# Designing a minibinder for a DUF5615 protein

The target is a DUF5615 domain-containing protein from Geodermatophilaceae, and the sequence used here may be just one domain of it.

Target sequence: MKLLLDEMIGPRVAQELRSRGFDAIAVAERADFRAVPDDAVLDLARVDGRVVVTVNVGDFVRLHQRSLTEGRQHSGIVMVTGQAFPQNRGFIGALVTALTAAAETSSLPGPGEIVYLRSASD

The site spans a helical stretch from Val57 to Gln65, a strand from Ile114 to Tyr116, and loops that include Thr81 to Ala84, Leu117 and Arg118. The binder is a 91-residue helical protein that faces this surface with helices 1 and 3.

Starting binder: MSREAAEAEEILEAMADAFLDEEEYDEETRRLIYTVARIKVEEFERRFREELRRLGGGRLSRAFQRAMQREVDEFAEELEEEREELRRERQ

Structure prediction before any mutation:
């Protein structure tokens, strides 16, 4: 239910999720978080009990594997691929819909888990 | 190529990209890593079909999560083993 959207996901997604009653913040909404490295983003999310939502699959898979080795468990990562969510004019709507559906069906990841986000529709 | 296979390819190639961006590797090593990624996509397809059969065919998302998690975990382990081998060769 608590989300942190990575810098590549614009603030509009977080705004829409909040209007639907979810606790979501975006790195892009915060000037003091811009240019923060991905490992720091994951740590900030962990401390605040937030699931990270990211389009940067490769780097966050690497960080996930590192967390297993170091024994420092993150609070969950949602991976958003370009194949499943093309960054066209429908991206924001599709992503908000899918994240809302995942939250409502308890399909978001638990601690230390990765989930590859699926389209909520057909 | 199925939509699921294309998605897996994106994920596995992104893992290869992240690996290859961490250090300087020669062209032969780069080609090897991408070749392994492509092999992992084929393995994903087999596992995804197996998971669909096991789950009765109506659980696409669950089958995808299970197949993808296994491939990602295995590829990540293979990549770490390769990094260690390459570093030993440089000593």
């Amino acid at each position: 239910m608590k989300l942190l959207l990575d810098e590549m996901i614009g603030p509009r997604v977080a705004q829409e999720l909040r209007s639907r009653g979810f606790d979501a913040i975006a790195v892009a909404e915060r000037a003091d978080f811009r240019a923060v490295p991905d490992d720091a983003v994951l740590d900030l999310a962990r401390v605040d009990g937030r699931v990270v939502v990211t389009v940067n699959v490769g780097d966050f898979v690497r960080l996930h594997q590192r967390s297993l080795t170091e024994g420092r468990q993150h609070s969950g990562i949602v991976m958003v691929t370009g194949q499943a969510f093309p960054q066209n004019r429908g991206f924001i709507g599709a992503l908000v819909t899918a994240l809302t559906a995942a939250a409502e069906t308890s399909s978001l990841p638990g601690p230390g888990e990765i989930v590859y986000l699926r389209s909520a529709s057909d | 190529m199925s939509r699921e296979a294309a998605e897996a390819e994106e994920i596995l190639e992104a893992m290869a990209d992240a690996f290859l961006d961490e250090e300087e590797y020669d062209e032969e090593t780069r080609r090897l890593i991408y070749t392994v990624a492509r092999i992992k996509v084929e393995e994903f397809e087999r596992r995804f079909r197996e998971e669909l059969r096991r789950l009765g065919g109506g659980r696409l998302s669950r089958a995808f999560q299970r197949a993808m998690q296994r491939e990602v975990d295995e590829f990540a382990e293979e990549l770490e083993e390769e990094r260690e081998e390459l570093r030993r060769e440089r000593q």

Every structure, and every gain, loss or tie described here, is a computational estimate rather than a measurement. Each step mutates the best design so far and is compared with it.

## Helix 1 and the start of helix 3

What happens when the binder's alanine 14 is changed to serine? Predicted affinity is higher, and this becomes the best design so far. Ala14, in helix 1, only grazes the target's Gly58, whereas serine hydrogen-bonds to that residue's backbone. Glycine has no side chain to shield its backbone, so a small polar partner probably suits it.

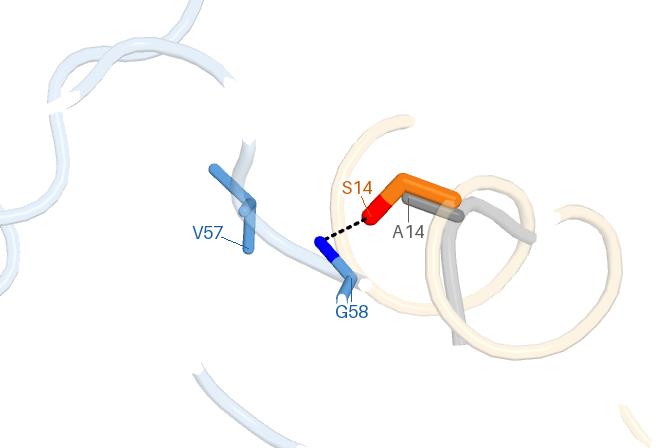
Binder alanine 14 to serine near target Val57 and Gly58, with the old side chain gray, the new one orange and target residues blue. Here and below, any dashes link polar atoms that lie close in one sampled model; only those that persist from model to model count as bonds in the text.

With Ser14 in place, how do glutamate 7 to lysine and serine 61 to alanine fare? The calculation strongly disfavors the pair, which is dropped. Binder Glu7 forms a salt bridge with target Arg118, hydrogen-bonds to Thr81 and lies against Thr81 and Gln83, while binder Ser61 only brushes Arg118. The variant cannot be placed reliably on the target. Charge reversal beside an arginine is a plausible cause, though the two mutations are not separated.

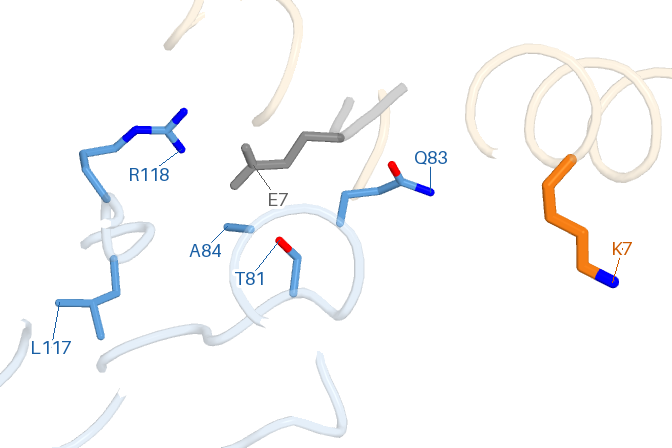
Binder glutamate 7 to lysine, overlaid on the earlier pose, with target Thr81, Gln83 and Arg118.

## Helix 3 and the target's strand

What follows from glutamine 65 to tyrosine together with valine 72 to tryptophan? Predicted affinity is far lower, and neither is kept. Binder Gln65 rests on target Tyr116 and hydrogen-bonds to its backbone, and binder Val72 contacts target Val61. With two large rings in their place, no dependable binding arrangement emerges. Either or both may crowd the interface.

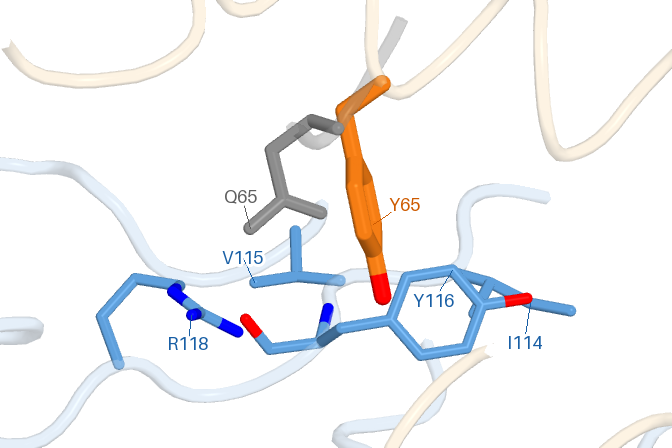
Binder glutamine 65 to tyrosine, overlaid on the earlier pose, with target Ile114 to Tyr116 and Arg118.

How does the design respond to serine 61 to aspartate with glutamine 65 to asparagine? The pair is favored by the calculation, and both join Ser14 in the best design so far. Binder Asp61 sits against target Arg118 more fully than serine does, and its charge may suit that neighbor. Binder Asn65 preserves both of glutamine's interactions with target Tyr116 and adds contact with Val115, while binder Gln69 now meets Tyr116 too. The shorter amide may let the helix settle against the strand, but the gain belongs to the pair.

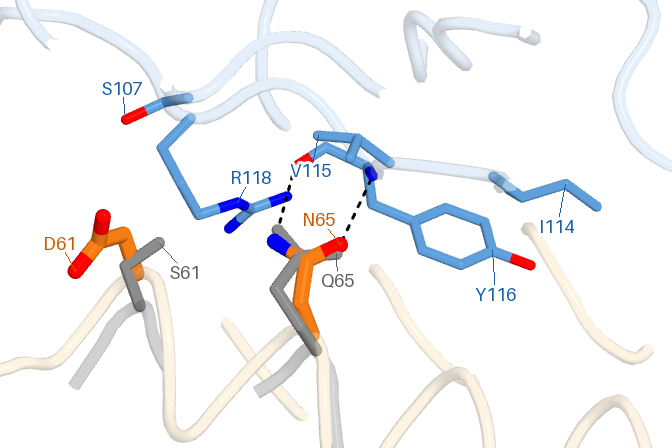
Binder glutamine 65 to asparagine and serine 61 to aspartate, with target Val115, Tyr116 and Arg118.

What comes of arginine 3 to methionine and phenylalanine 64 to methionine? Predicted affinity falls sharply, so the pair is discarded. Binder position 3 has no lasting contact with the target in either form. Binder Phe64 lies against target Tyr116 and Arg118, but methionine keeps only a glancing touch on Arg118. Losing a flat ring that fits both neighbors is the likelier explanation, although it is not tested alone.

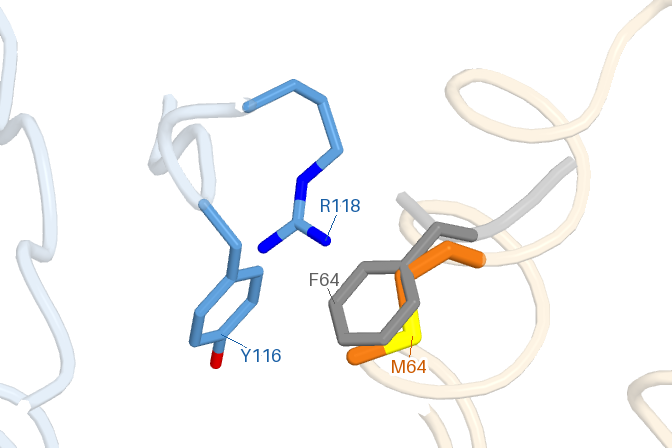
Binder phenylalanine 64 to methionine, with target Tyr116 and Arg118.

## Around the target's Val61, Gln65 and Arg118

What is the effect of glutamate 7 to arginine plus methionine 15 to glutamate? This variant is heavily disfavored by the calculation and set aside. No trustworthy complex is obtained, so the new contacts are unknown. The mutations remove the binder's acidic partner for target Arg118 and put a charge where binder Met15 meets the nonpolar target Val61. Either could be costly.

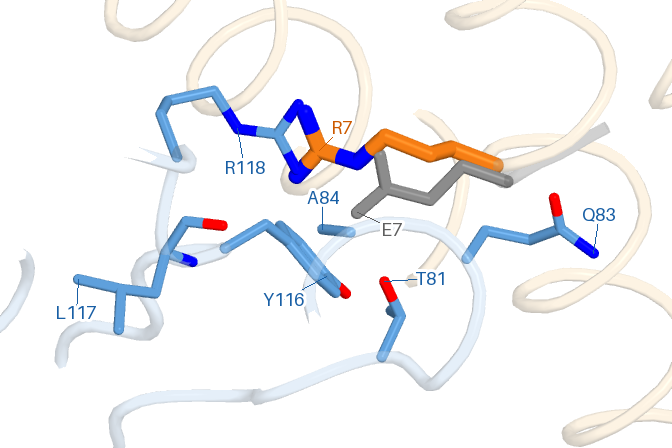
Binder glutamate 7 to arginine, overlaid on the earlier pose, with target Thr81, Gln83 and Arg118.

What about alanine 76 to phenylalanine and leucine 86 to valine? Predicted affinity is about the same, and the best design so far stands. Both positions are in the binder's helix 3. Position 76 touches target Gln65 as either alanine or phenylalanine, and position 86 makes no consistent contact. The added ring finds no new partner.

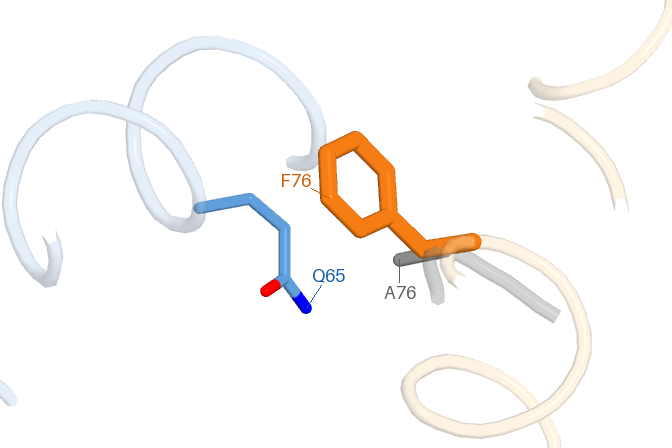
Binder alanine 76 to phenylalanine, with target Gln65.

How do arginine 38 to glutamate and valine 72 to serine perform? The calculation has no real preference, and they are not retained. Binder position 38, in helix 2, stays clear of the target. Binder Ser72 trades valine's contact with target Val61 for a hydrogen bond to Tyr116. Elsewhere, binder Arg3 gains a salt bridge with target Asp122, Ala18 reaches target Asp59 and Gln69 rests on target Ile114, while binder Ala6 leaves target Gln83. These gains and losses may cancel.

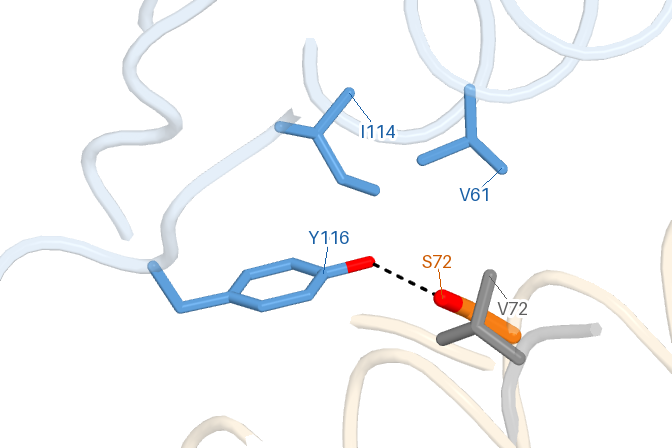
Binder valine 72 to serine, with target Val61, Ile114 and Tyr116.

What results from arginine 3 to glycine combined with glutamate 7 to arginine? Predicted affinity is much lower, and both are rejected. Binder position 3 still lacks a stable contact. Binder Arg7 touches target Ala84 and hydrogen-bonds to the backbone of Leu117, but it gives up glutamate's interactions and brings a positive charge near Arg118.

The binder's Glu4 takes up a salt bridge with Arg118, and its Gln69 swaps a hydrogen bond to the target's Ile114 backbone for one to Tyr116. Meanwhile binder Phe64 loses its packing against Arg118, and Asn65 its packing against Tyr116. Repulsion may be unsettling the wider interface, though glycine could also weaken the helix.

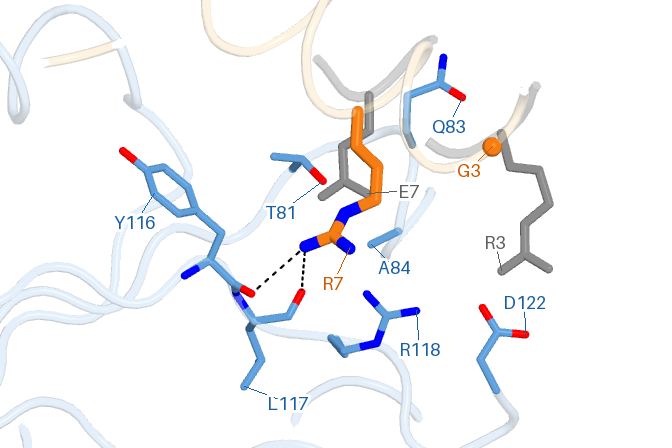
Binder glutamate 7 to arginine and arginine 3 to glycine, with target Thr81, Ala84, Leu117, Arg118 and Asp122.

What does alanine 76 to phenylalanine do by itself? Predicted affinity is essentially unchanged, so alanine stays. The binder's ring again meets only target Gln65, suggesting that this spot has room for bulk but does not reward it.

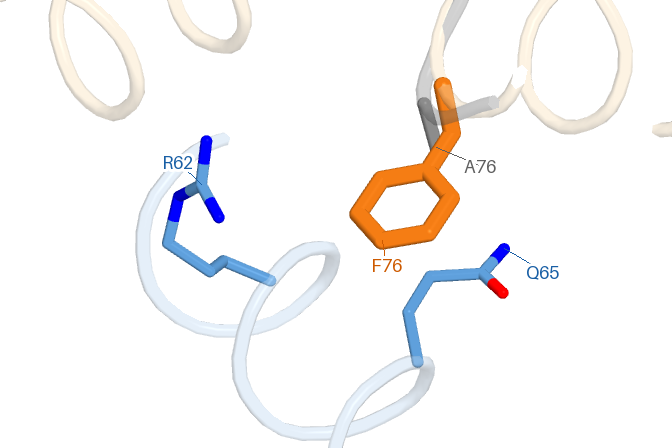
Binder alanine 76 to phenylalanine, with target Arg62 and Gln65.

## Across the binder's three helices

How does valine 36 to leucine affect the design? It is neither favored nor disfavored by the calculation, and is not adopted. Neither side chain at this helix 2 position engages the target, and one nonpolar residue presumably stands in for the other.

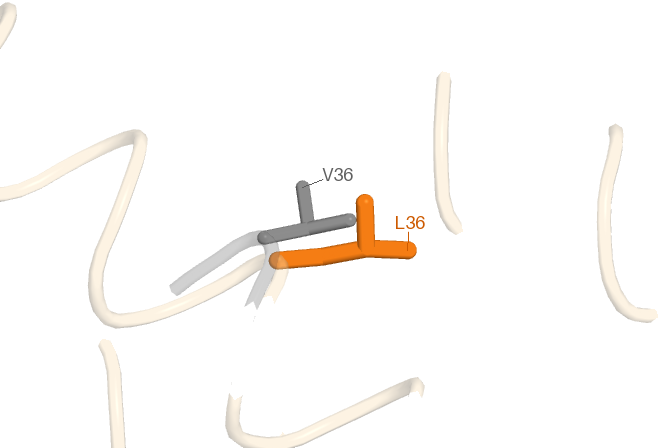
Binder valine 36 to leucine, with no target residue near enough to draw.

And leucine 60 to arginine, in helix 3? Predicted affinity stays level, and leucine remains. Binder position 60 has no persistent target contact either way. Binder Arg83 no longer sits close to the like-charged target Arg62, but that brings no evident benefit.

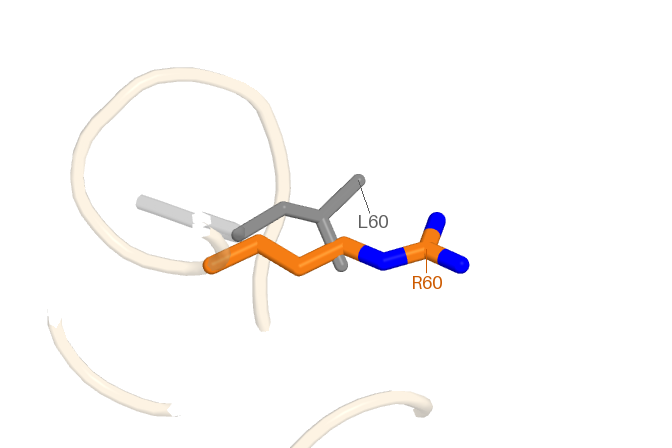
Binder leucine 60 to arginine, with no target residue in drawing range.

What happens with glutamate 7 to lysine and alanine 18 to isoleucine? The calculation disfavors them by a wide margin, and neither is carried forward. The binder has no convincing placement. Isoleucine may be too large where binder Ala18 lies against target Gly58. However, every variant with a positive residue at binder position 7 suffers a large predicted loss, whatever accompanies it, which points to the charge facing target Arg118.

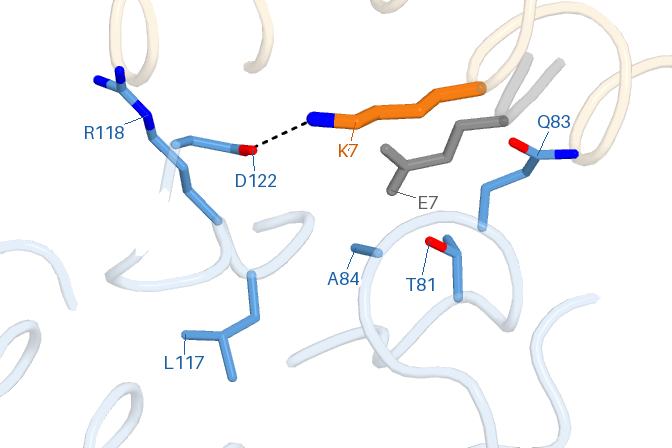
Binder glutamate 7 to lysine, with target Thr81, Gln83, Arg118 and Asp122.

What does glutamate 81 to arginine bring? Predicted affinity hardly moves, and the best design so far is unchanged. This position in the binder's helix 3 holds no regular contact with the target, which probably explains why it tolerates charge reversal. A salt bridge appears between binder Arg3 and target Asp122 without a clear payoff.

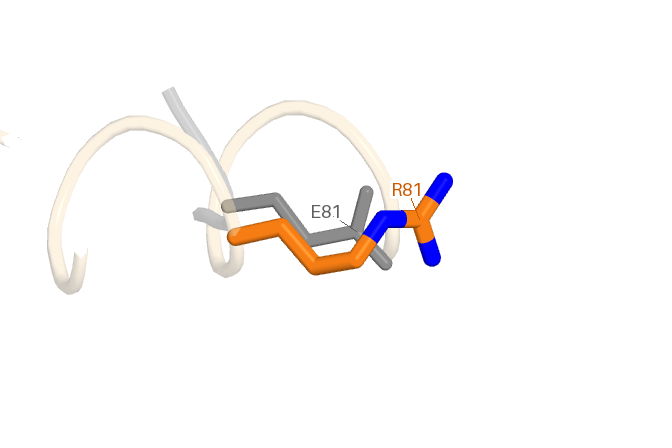
Binder glutamate 81 to arginine, with no target residue close enough to show.

## Helix 3 along the target's strand and helix

How do asparagine 65 to valine and alanine 76 to valine fare together? Predicted affinity drops steeply, and the pair is abandoned. Binder Val76 still touches target Gln65. Binder Val65 still meets target Tyr116, but its side chain cannot hydrogen-bond to the backbone, and the Val115 contact disappears. Binder Ala18, Phe64 and Gln69 also lose their respective links to target Gly58, Arg118 and Ile114, despite a salt bridge gained between binder Arg3 and target Asp122.

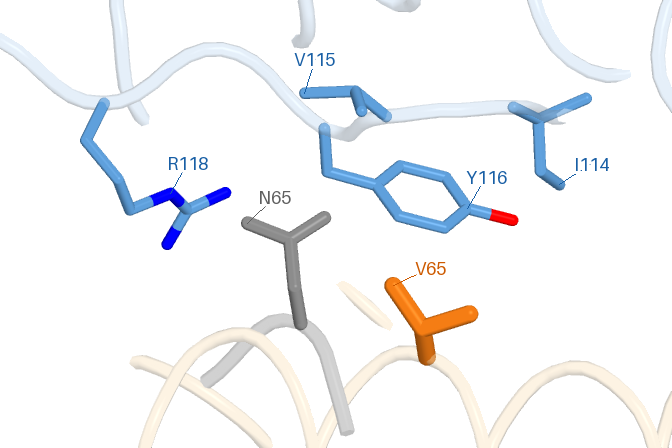
Binder asparagine 65 to valine, with target Ile114 to Tyr116 and Arg118.

What does alanine 76 to valine do alone? The calculation rates it about even, and it is not kept. Its contact with target Gln65 persists. This suggests that the previous loss comes mainly from replacing binder Asn65, whose amide can bond to the target's strand.

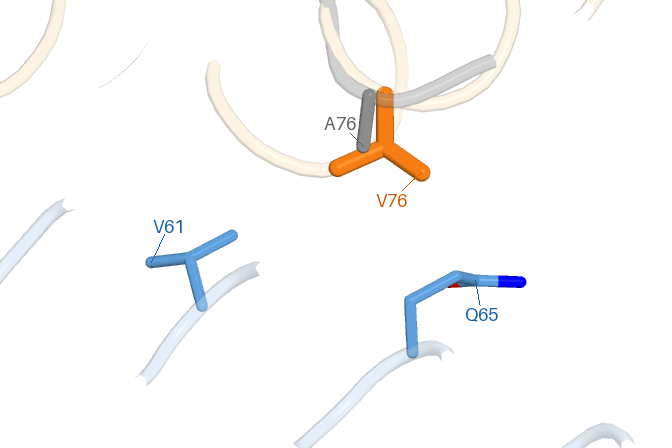
Binder alanine 76 to valine, with target Val61 and Gln65.

What is the result of phenylalanine 64 to tryptophan? Predicted affinity is lower, so phenylalanine stays. Binder Trp64 lies against the same target residues, Tyr116 and Arg118, so the contacts do not explain the loss. The larger ring may simply fit less well.

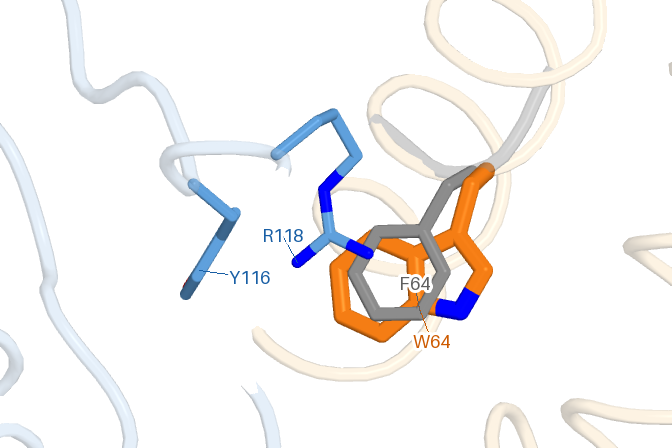
Binder phenylalanine 64 to tryptophan, with target Tyr116 and Arg118.

## What this target wants from a binder

The best design overall carries alanine 14 to serine, serine 61 to aspartate and glutamine 65 to asparagine. Its interface is modelled with confidence, and its predicted affinity is far higher than the starting binder's.

Final binder: MSREAAEAEEILESMADAFLDEEEYDEETRRLIYTVARIKVEEFERRFREELRRLGGGRLDRAFNRAMQREVDEFAEELEEEREELRRERQ

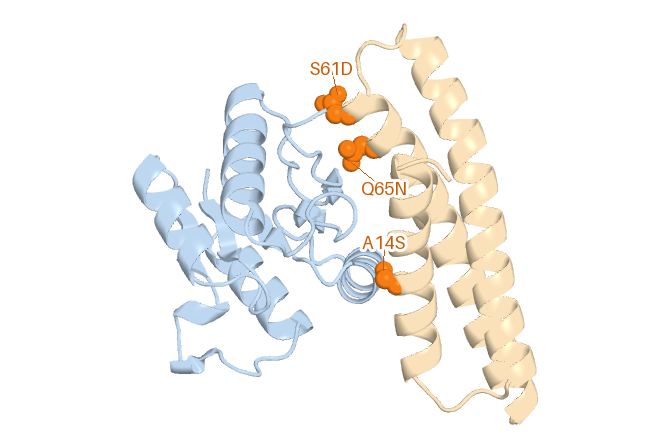
The final complex, with the target pale blue, the binder pale orange and side chains that differ from the start as orange spheres.

On helix 1, the predictions favor an acidic Glu7 facing target Arg118 and Thr81, and a small hydrogen-bonding Ser14 at the Gly58 backbone. Binder Glu10 bonds to the target's Gly82 and Gln83 backbone, Ile11 and Met15 supply nonpolar contact, and Glu22 pairs with target Arg62, although none of these four is tested alone.

On helix 3, they favor a phenylalanine-sized ring at 64 against target Tyr116 and Arg118, and an amide at 65 that reaches the Tyr116 backbone, best of all asparagine paired with Asp61. Binder Met68 and Gln69 add contacts with the same strand. Position 76 accepts small or large nonpolar residues, and the changes tried at 36, 60 and 81 make little predicted difference.

The calculations argue against positive charge at binder position 7, tryptophan at 64 and valine at 65. Methionine at 64, glutamate at 15, isoleucine at 18 and large rings at 65 and 72 also warrant caution, though each appears only in a disfavored pair.